Interviewer: The target is tRNA-uridine aminocarboxypropyltransferase from Azospirillum.

Its sequence: MHSDTAPDSCPTCLKPNHLCICEAVQPIDNGVFLLILQHPQEKRENLGTAQIAHLQFANSMVKVGLSWPSLRRILGREVDHKRWGVLYLGPVKPGDAGSRPEVGVVDRNGEPLRDSAAILDGLEGVIVLDGTWSQAKTLWWRNAWLLKCRRIVLHPRFRSLYGQARKEPRRESVSTLEAGAFLLSRLESDPTVFDTALKPFSLLLKKLRTPRPRRDADTSAPDGMADGDMADGGDGEG

The starting minibinder: ELTDEELIANFLITGVVSKDKEALDHAIREYKNNPKARKDAKKEVLEEIKDLDEDDKKKVLKELKKLEKKYLK

All structures and binding outcomes here are computed, not measured.

Would mutating the binder's asparagine 10 to valine and aspartate 53 to tryptophan be a gain or a loss?

Designer: A large predicted loss. Asn10, in helix 1, hydrogen-bonds to the backbone of target Arg142, and loop residue Asp53 forms a salt bridge with target Arg108. Neither replacement can do the same, and the mutant has no reliable placement.

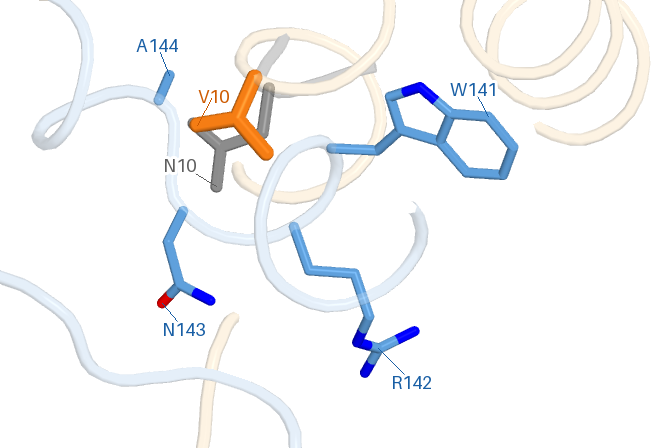
Asparagine 10 to valine, overlaid on the earlier pose near target Trp141 to Ala144, with the old side chain gray, the new orange and the target blue. Only one of the repeated predictions is pictured each time, with dashes for its possible hydrogen bonds; only those that persist from model to model count as bonds in the text.

Interviewer: Could threonine 14 to valine with glutamate 22 to leucine boost binding?

Designer: No, it is predicted to reduce binding. In helix 1, Val14 loses threonine's contact with target Leu147; in helix 2, Leu22 loses the salt bridge to target Lys137. A new hydrogen bond from binder Asn10 to the backbone of target Ala144 apparently cannot compensate.

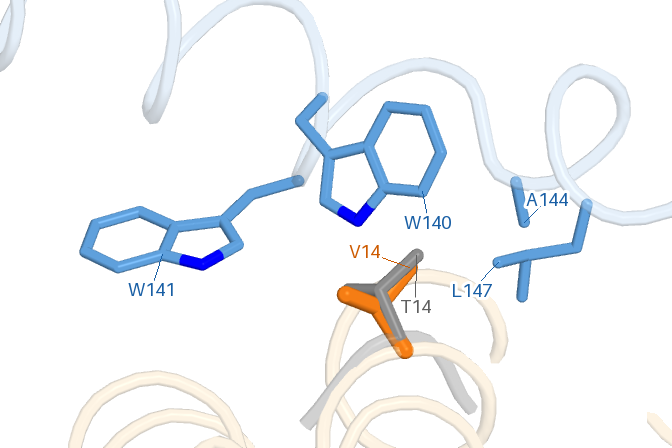
Threonine 14 to valine beside target Trp141, Ala144 and Leu147.

Interviewer: Does leucine 2 to isoleucine with alanine 23 to serine strengthen binding?

Designer: No, predicted binding gets much weaker, with no dependable pose. Leu2, in the opening loop, rests against target Ser67, and Ala23, in helix 2, against target Trp141. A polar serine may suit that ring poorly.

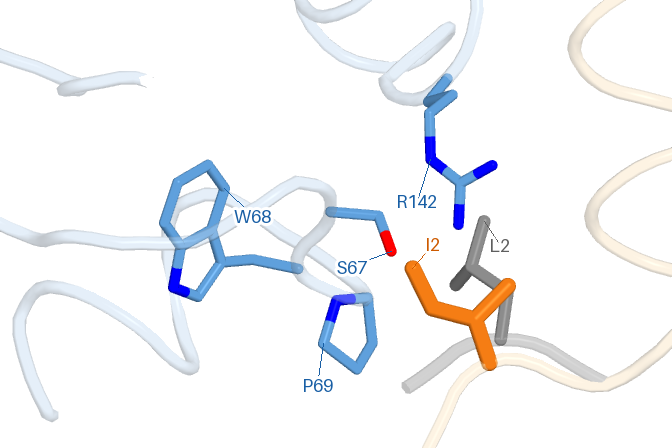
Leucine 2 to isoleucine, overlaid on the earlier pose near target Ser67 and Pro69.

Interviewer: How would phenylalanine 11 to tryptophan with glutamate 22 to tryptophan fare?

Designer: It is expected to fare far worse than the working design. Both original residues, Phe11 from helix 1, lie against target Trp141. Two bulkier rings may crowd it, and the bridge to target Lys137 becomes impossible. No convincing complex emerges.

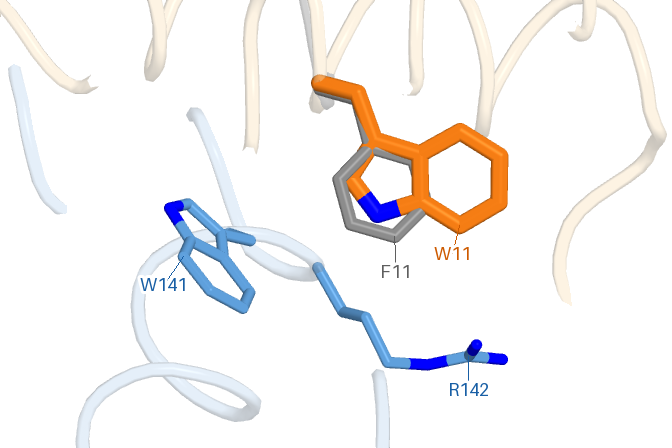
Phenylalanine 11 to tryptophan near target Trp141 and Arg142.

Interviewer: Does leucine 2 to phenylalanine with leucine 7 to phenylalanine bring stronger binding?

Designer: No, modelled binding weakens sharply and the pose becomes uncertain. Leu2 touches target Ser67, while Leu7, in helix 1, leans on target Arg142. Rigid rings may fit these spots less well.

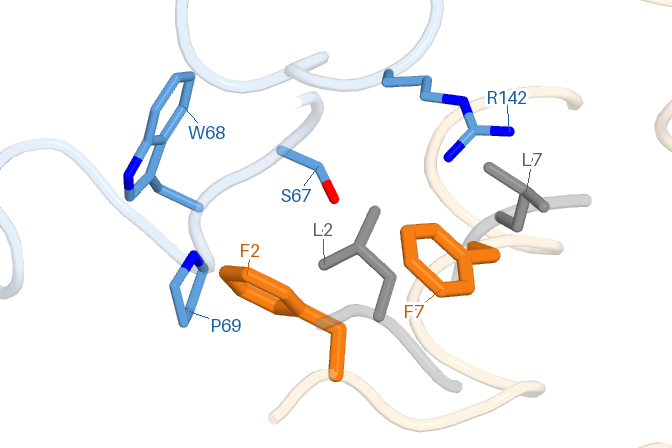
Leucines 2 and 7 to phenylalanine near target Ser67 and Arg142.

Interviewer: Is aspartate 51 to tyrosine with aspartate 55 to asparagine a gain or a loss?

Designer: A heavy predicted loss, without a trustworthy pose. Loop residue Asp51 only grazes target Lys148, but Asp55, in helix 4, pairs with target Arg108. Removing two negative charges near these positive residues may be the cost.

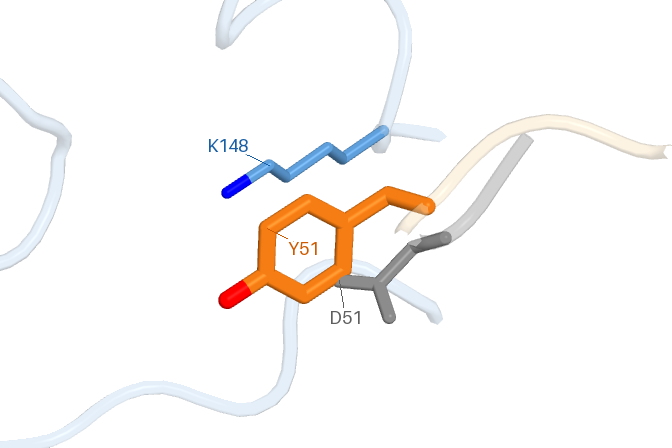
Aspartate 51 to tyrosine, overlaid on the earlier pose near target Lys148.

Interviewer: Could glutamate 1 to isoleucine with aspartate 20 to tyrosine improve binding?

Designer: No, it is expected to reduce binding greatly. Terminal Glu1 forms a salt bridge with target Arg142, and loop residue Asp20 hydrogen-bonds to target Trp141. Both carboxylates disappear, and the mutant finds no clear placement.

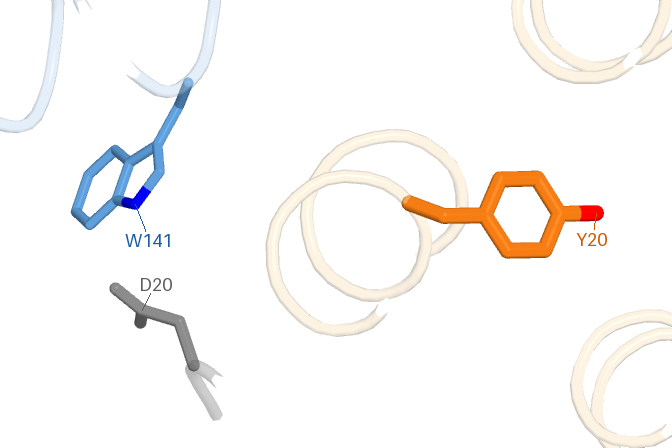
Aspartate 20 to tyrosine, overlaid on the earlier pose near target Trp141.

Interviewer: Does asparagine 10 to serine with phenylalanine 11 to tyrosine strengthen binding?

Designer: Yes, predicted binding strengthens, and this becomes the working design. Where asparagine hydrogen-bonded only to target Arg142, Ser10 bonds to the target backbone from Trp141 through Ala144, perhaps because a small hydroxyl can nestle closer. Tyr11 keeps the contact with target Trp141 and adds packing and a hydrogen bond with Arg142. Either mutation, or both, could explain the gain.

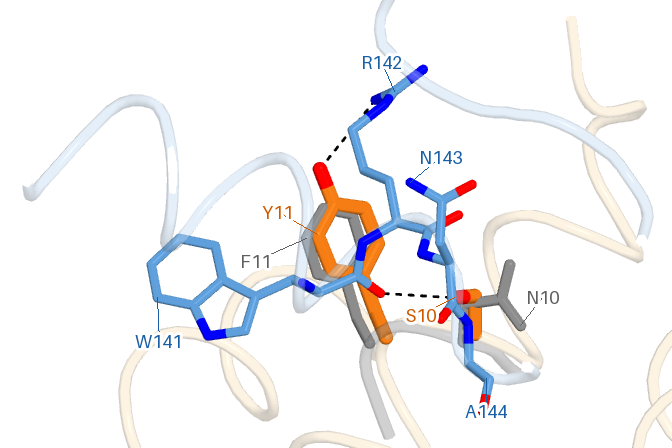
Asparagine 10 to serine and phenylalanine 11 to tyrosine beside target Trp141 to Ala144.

Interviewer: How would valine 17 to alanine with aspartate 56 to glutamate compare?

Designer: It is predicted to be on par, so the working design stands. Ala17, in helix 1, still touches target Leu147. Glu56, in helix 4, stays against target Arg108 but loses the salt bridge, at no evident net cost.

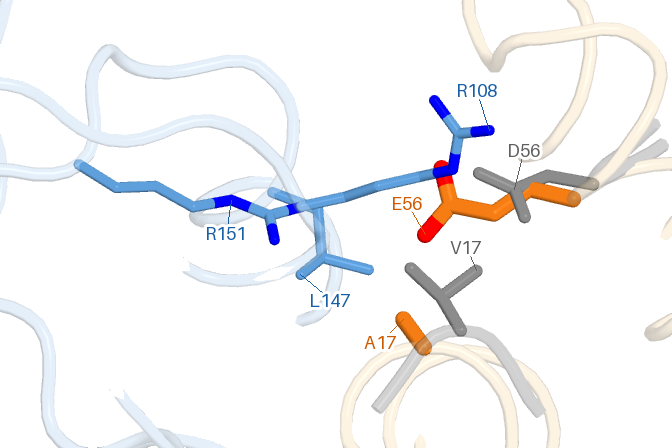
Valine 17 to alanine and aspartate 56 to glutamate near target Arg108 and Leu147.

Interviewer: Does glutamate 1 to methionine with serine 10 to aspartate give stronger binding?

Designer: No, predicted binding falls steeply, with no settled pose. Glu1 now only brushes the target, whereas Ser10 bonds to its backbone. Aspartate cannot donate hydrogen bonds and may repel backbone carbonyls.

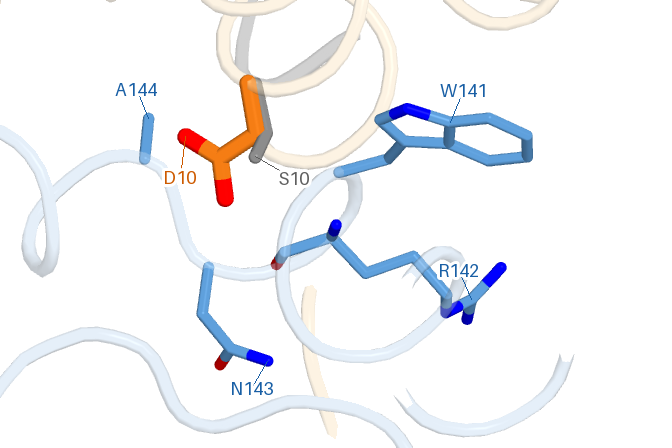
Serine 10 to aspartate, overlaid on the earlier pose near target Trp141 to Ala144.

Interviewer: Would tyrosine 11 to threonine with aspartate 20 to glutamine be a gain or a loss?

Designer: A large predicted loss, leaving the placement uncertain. Threonine is probably too short to span target Trp141 and Arg142 as Tyr11 does, and the longer glutamine may miss Asp20's hydrogen bond to that tryptophan.

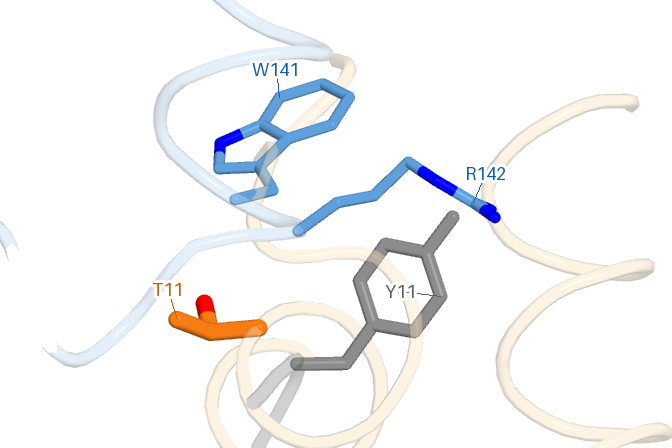
Tyrosine 11 to threonine, overlaid on the earlier pose near target Trp141 and Arg142.

Interviewer: Could glutamate 30 to arginine with leucine 46 to lysine boost binding?

Designer: Yes, it is predicted to, and both mutations join the working design. The contacts don't explain why. Neither original residue steadily touches the target. Lys46, in helix 3, still doesn't, and Arg30, in helix 2, sits near the like charge of target Arg142.

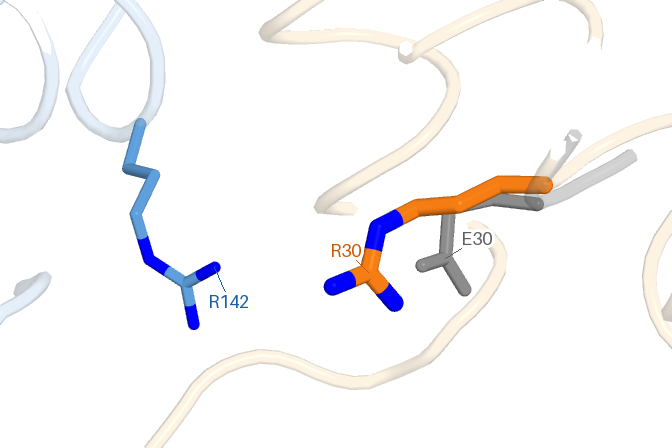
Glutamate 30 to arginine near target Arg142.

Interviewer: Does serine 10 to isoleucine with histidine 26 to tyrosine strengthen binding?

Designer: No, it is predicted to get far weaker, with no credible pose. Isoleucine lacks the hydroxyl Ser10 offers the target backbone. His26, in helix 2, lies against target Trp141, where tyrosine may be too large.

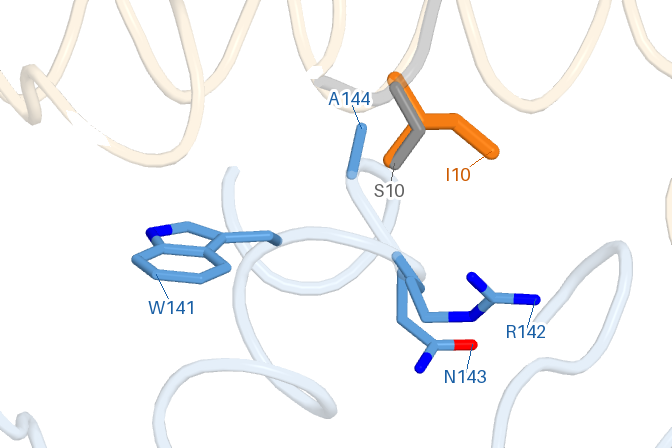
Serine 10 to isoleucine, overlaid on the earlier pose near target Trp141 to Ala144.

Interviewer: How would the binder fare with isoleucine 13 to valine and glutamate 48 to glutamine?

Designer: It is expected to do better, and both are carried forward. Val13, in helix 1, touches target Ala144 just as isoleucine did. Position 48, in helix 3, trades faint contacts with target Trp145 and Lys148 for one with Ala144. These small shifts leave the gain unexplained.

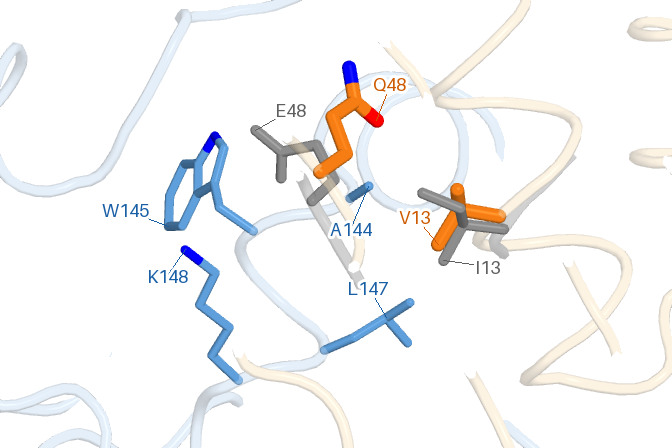
Isoleucine 13 to valine and glutamate 48 to glutamine near target Ala144, Trp145 and Lys148.

Interviewer: Does glutamate 1 to leucine with serine 18 to tryptophan bring stronger binding?

Designer: No, modelled binding is much weaker. Trp18, in helix 1, reaches target Tyr88, Trp140, Leu147 and Arg151, but gives up serine's hydrogen bond to Trp140. Binder Thr14 also loses its bond to the backbone of target Trp141, and Leu1 makes no lasting contact. Extra packing seems a poor exchange for those bonds.

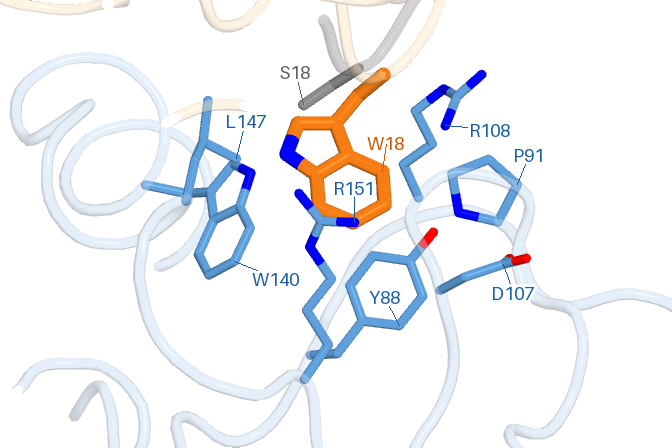
Serine 18 to tryptophan among target Tyr88, Trp140, Leu147 and Arg151.

Interviewer: Is aspartate 20 to phenylalanine with glutamine 48 to valine a gain or a loss?

Designer: A severe predicted loss, with no reliable complex. Gln48 hardly meets the target, so the likelier cause is that phenylalanine cannot replace Asp20's hydrogen bond to target Trp141.

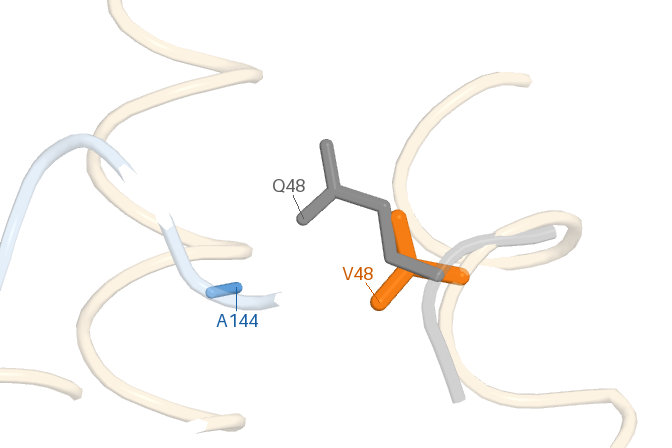
Glutamine 48 to valine, overlaid on the earlier pose near target Ala144.

Interviewer: Could glutamate 1 to methionine with glutamine 48 to glycine improve binding?

Designer: No, computed binding drops sharply, and the pose is doubtful. Both original residues only skim the target, so contacts offer little explanation. Glycine might destabilize helix 3.

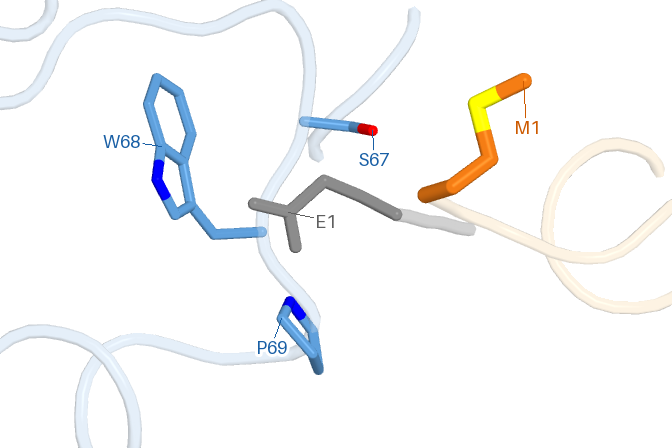
Glutamate 1 to methionine near target Ser67, Trp68 and Pro69.

Interviewer: Does leucine 7 to methionine with aspartate 56 to glutamate strengthen binding?

Designer: No, predicted binding gets weaker. Met7 still leans on target Arg142, and here Glu56 keeps the salt bridge to target Arg108. Binder Leu2 loses its contact with target Pro69, which may contribute.

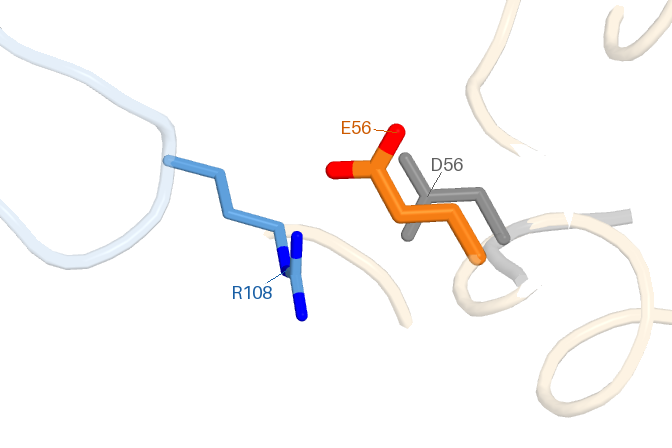
Aspartate 56 to glutamate beside target Arg108.

Interviewer: Which design comes out best?

Designer: The one with Ser10, Tyr11, Val13, Arg30, Lys46 and Gln48. It is predicted to bind far better than the start, with a confidently modelled interface.

Its sequence: ELTDEELIASYLVTGVVSKDKEALDHAIRRYKNNPKARKDAKKEVKEQIKDLDEDDKKKVLKELKKLEKKYLK

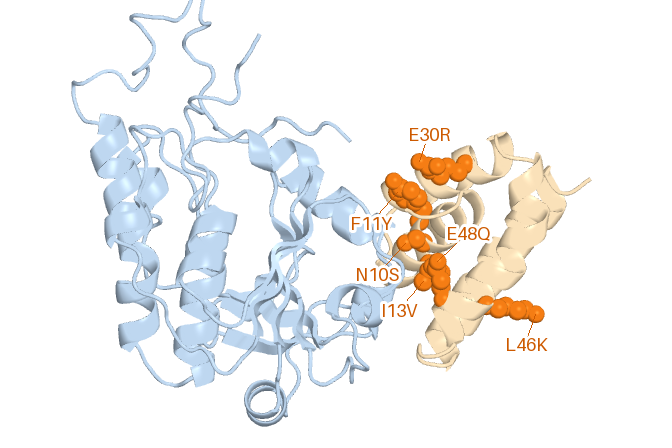
The final complex, target pale blue and binder pale orange, with side chains that differ from the start as orange spheres.

Interviewer: What does this target want from a binder?

Designer: The predictions favor a close fit around target Trp141 and Arg142: a small hydroxyl at binder position 10 for the backbone, tyrosine at 11, and Thr14, Ser18 and Asp20 supplying hydrogen bonds to target Trp140 and Trp141. Binder Ala23 and His26 flank Trp141, while modest hydrophobic side chains at 2, 7, 13 and 17 cover target Pro69, Arg142, Ala144 and Leu147. Acidic binder residues meet the surrounding positive charges: Glu22 with target Lys137, Asp51 with Lys148, and Asp53 and Asp56 with Arg108.

They disfavor hydrophobic or acidic residues at 10, replacing Asp20 or Glu1, stripping those acidic partners, and adding bulky rings at the interface. Since every mutant carries two mutations, each single-position preference remains an inference.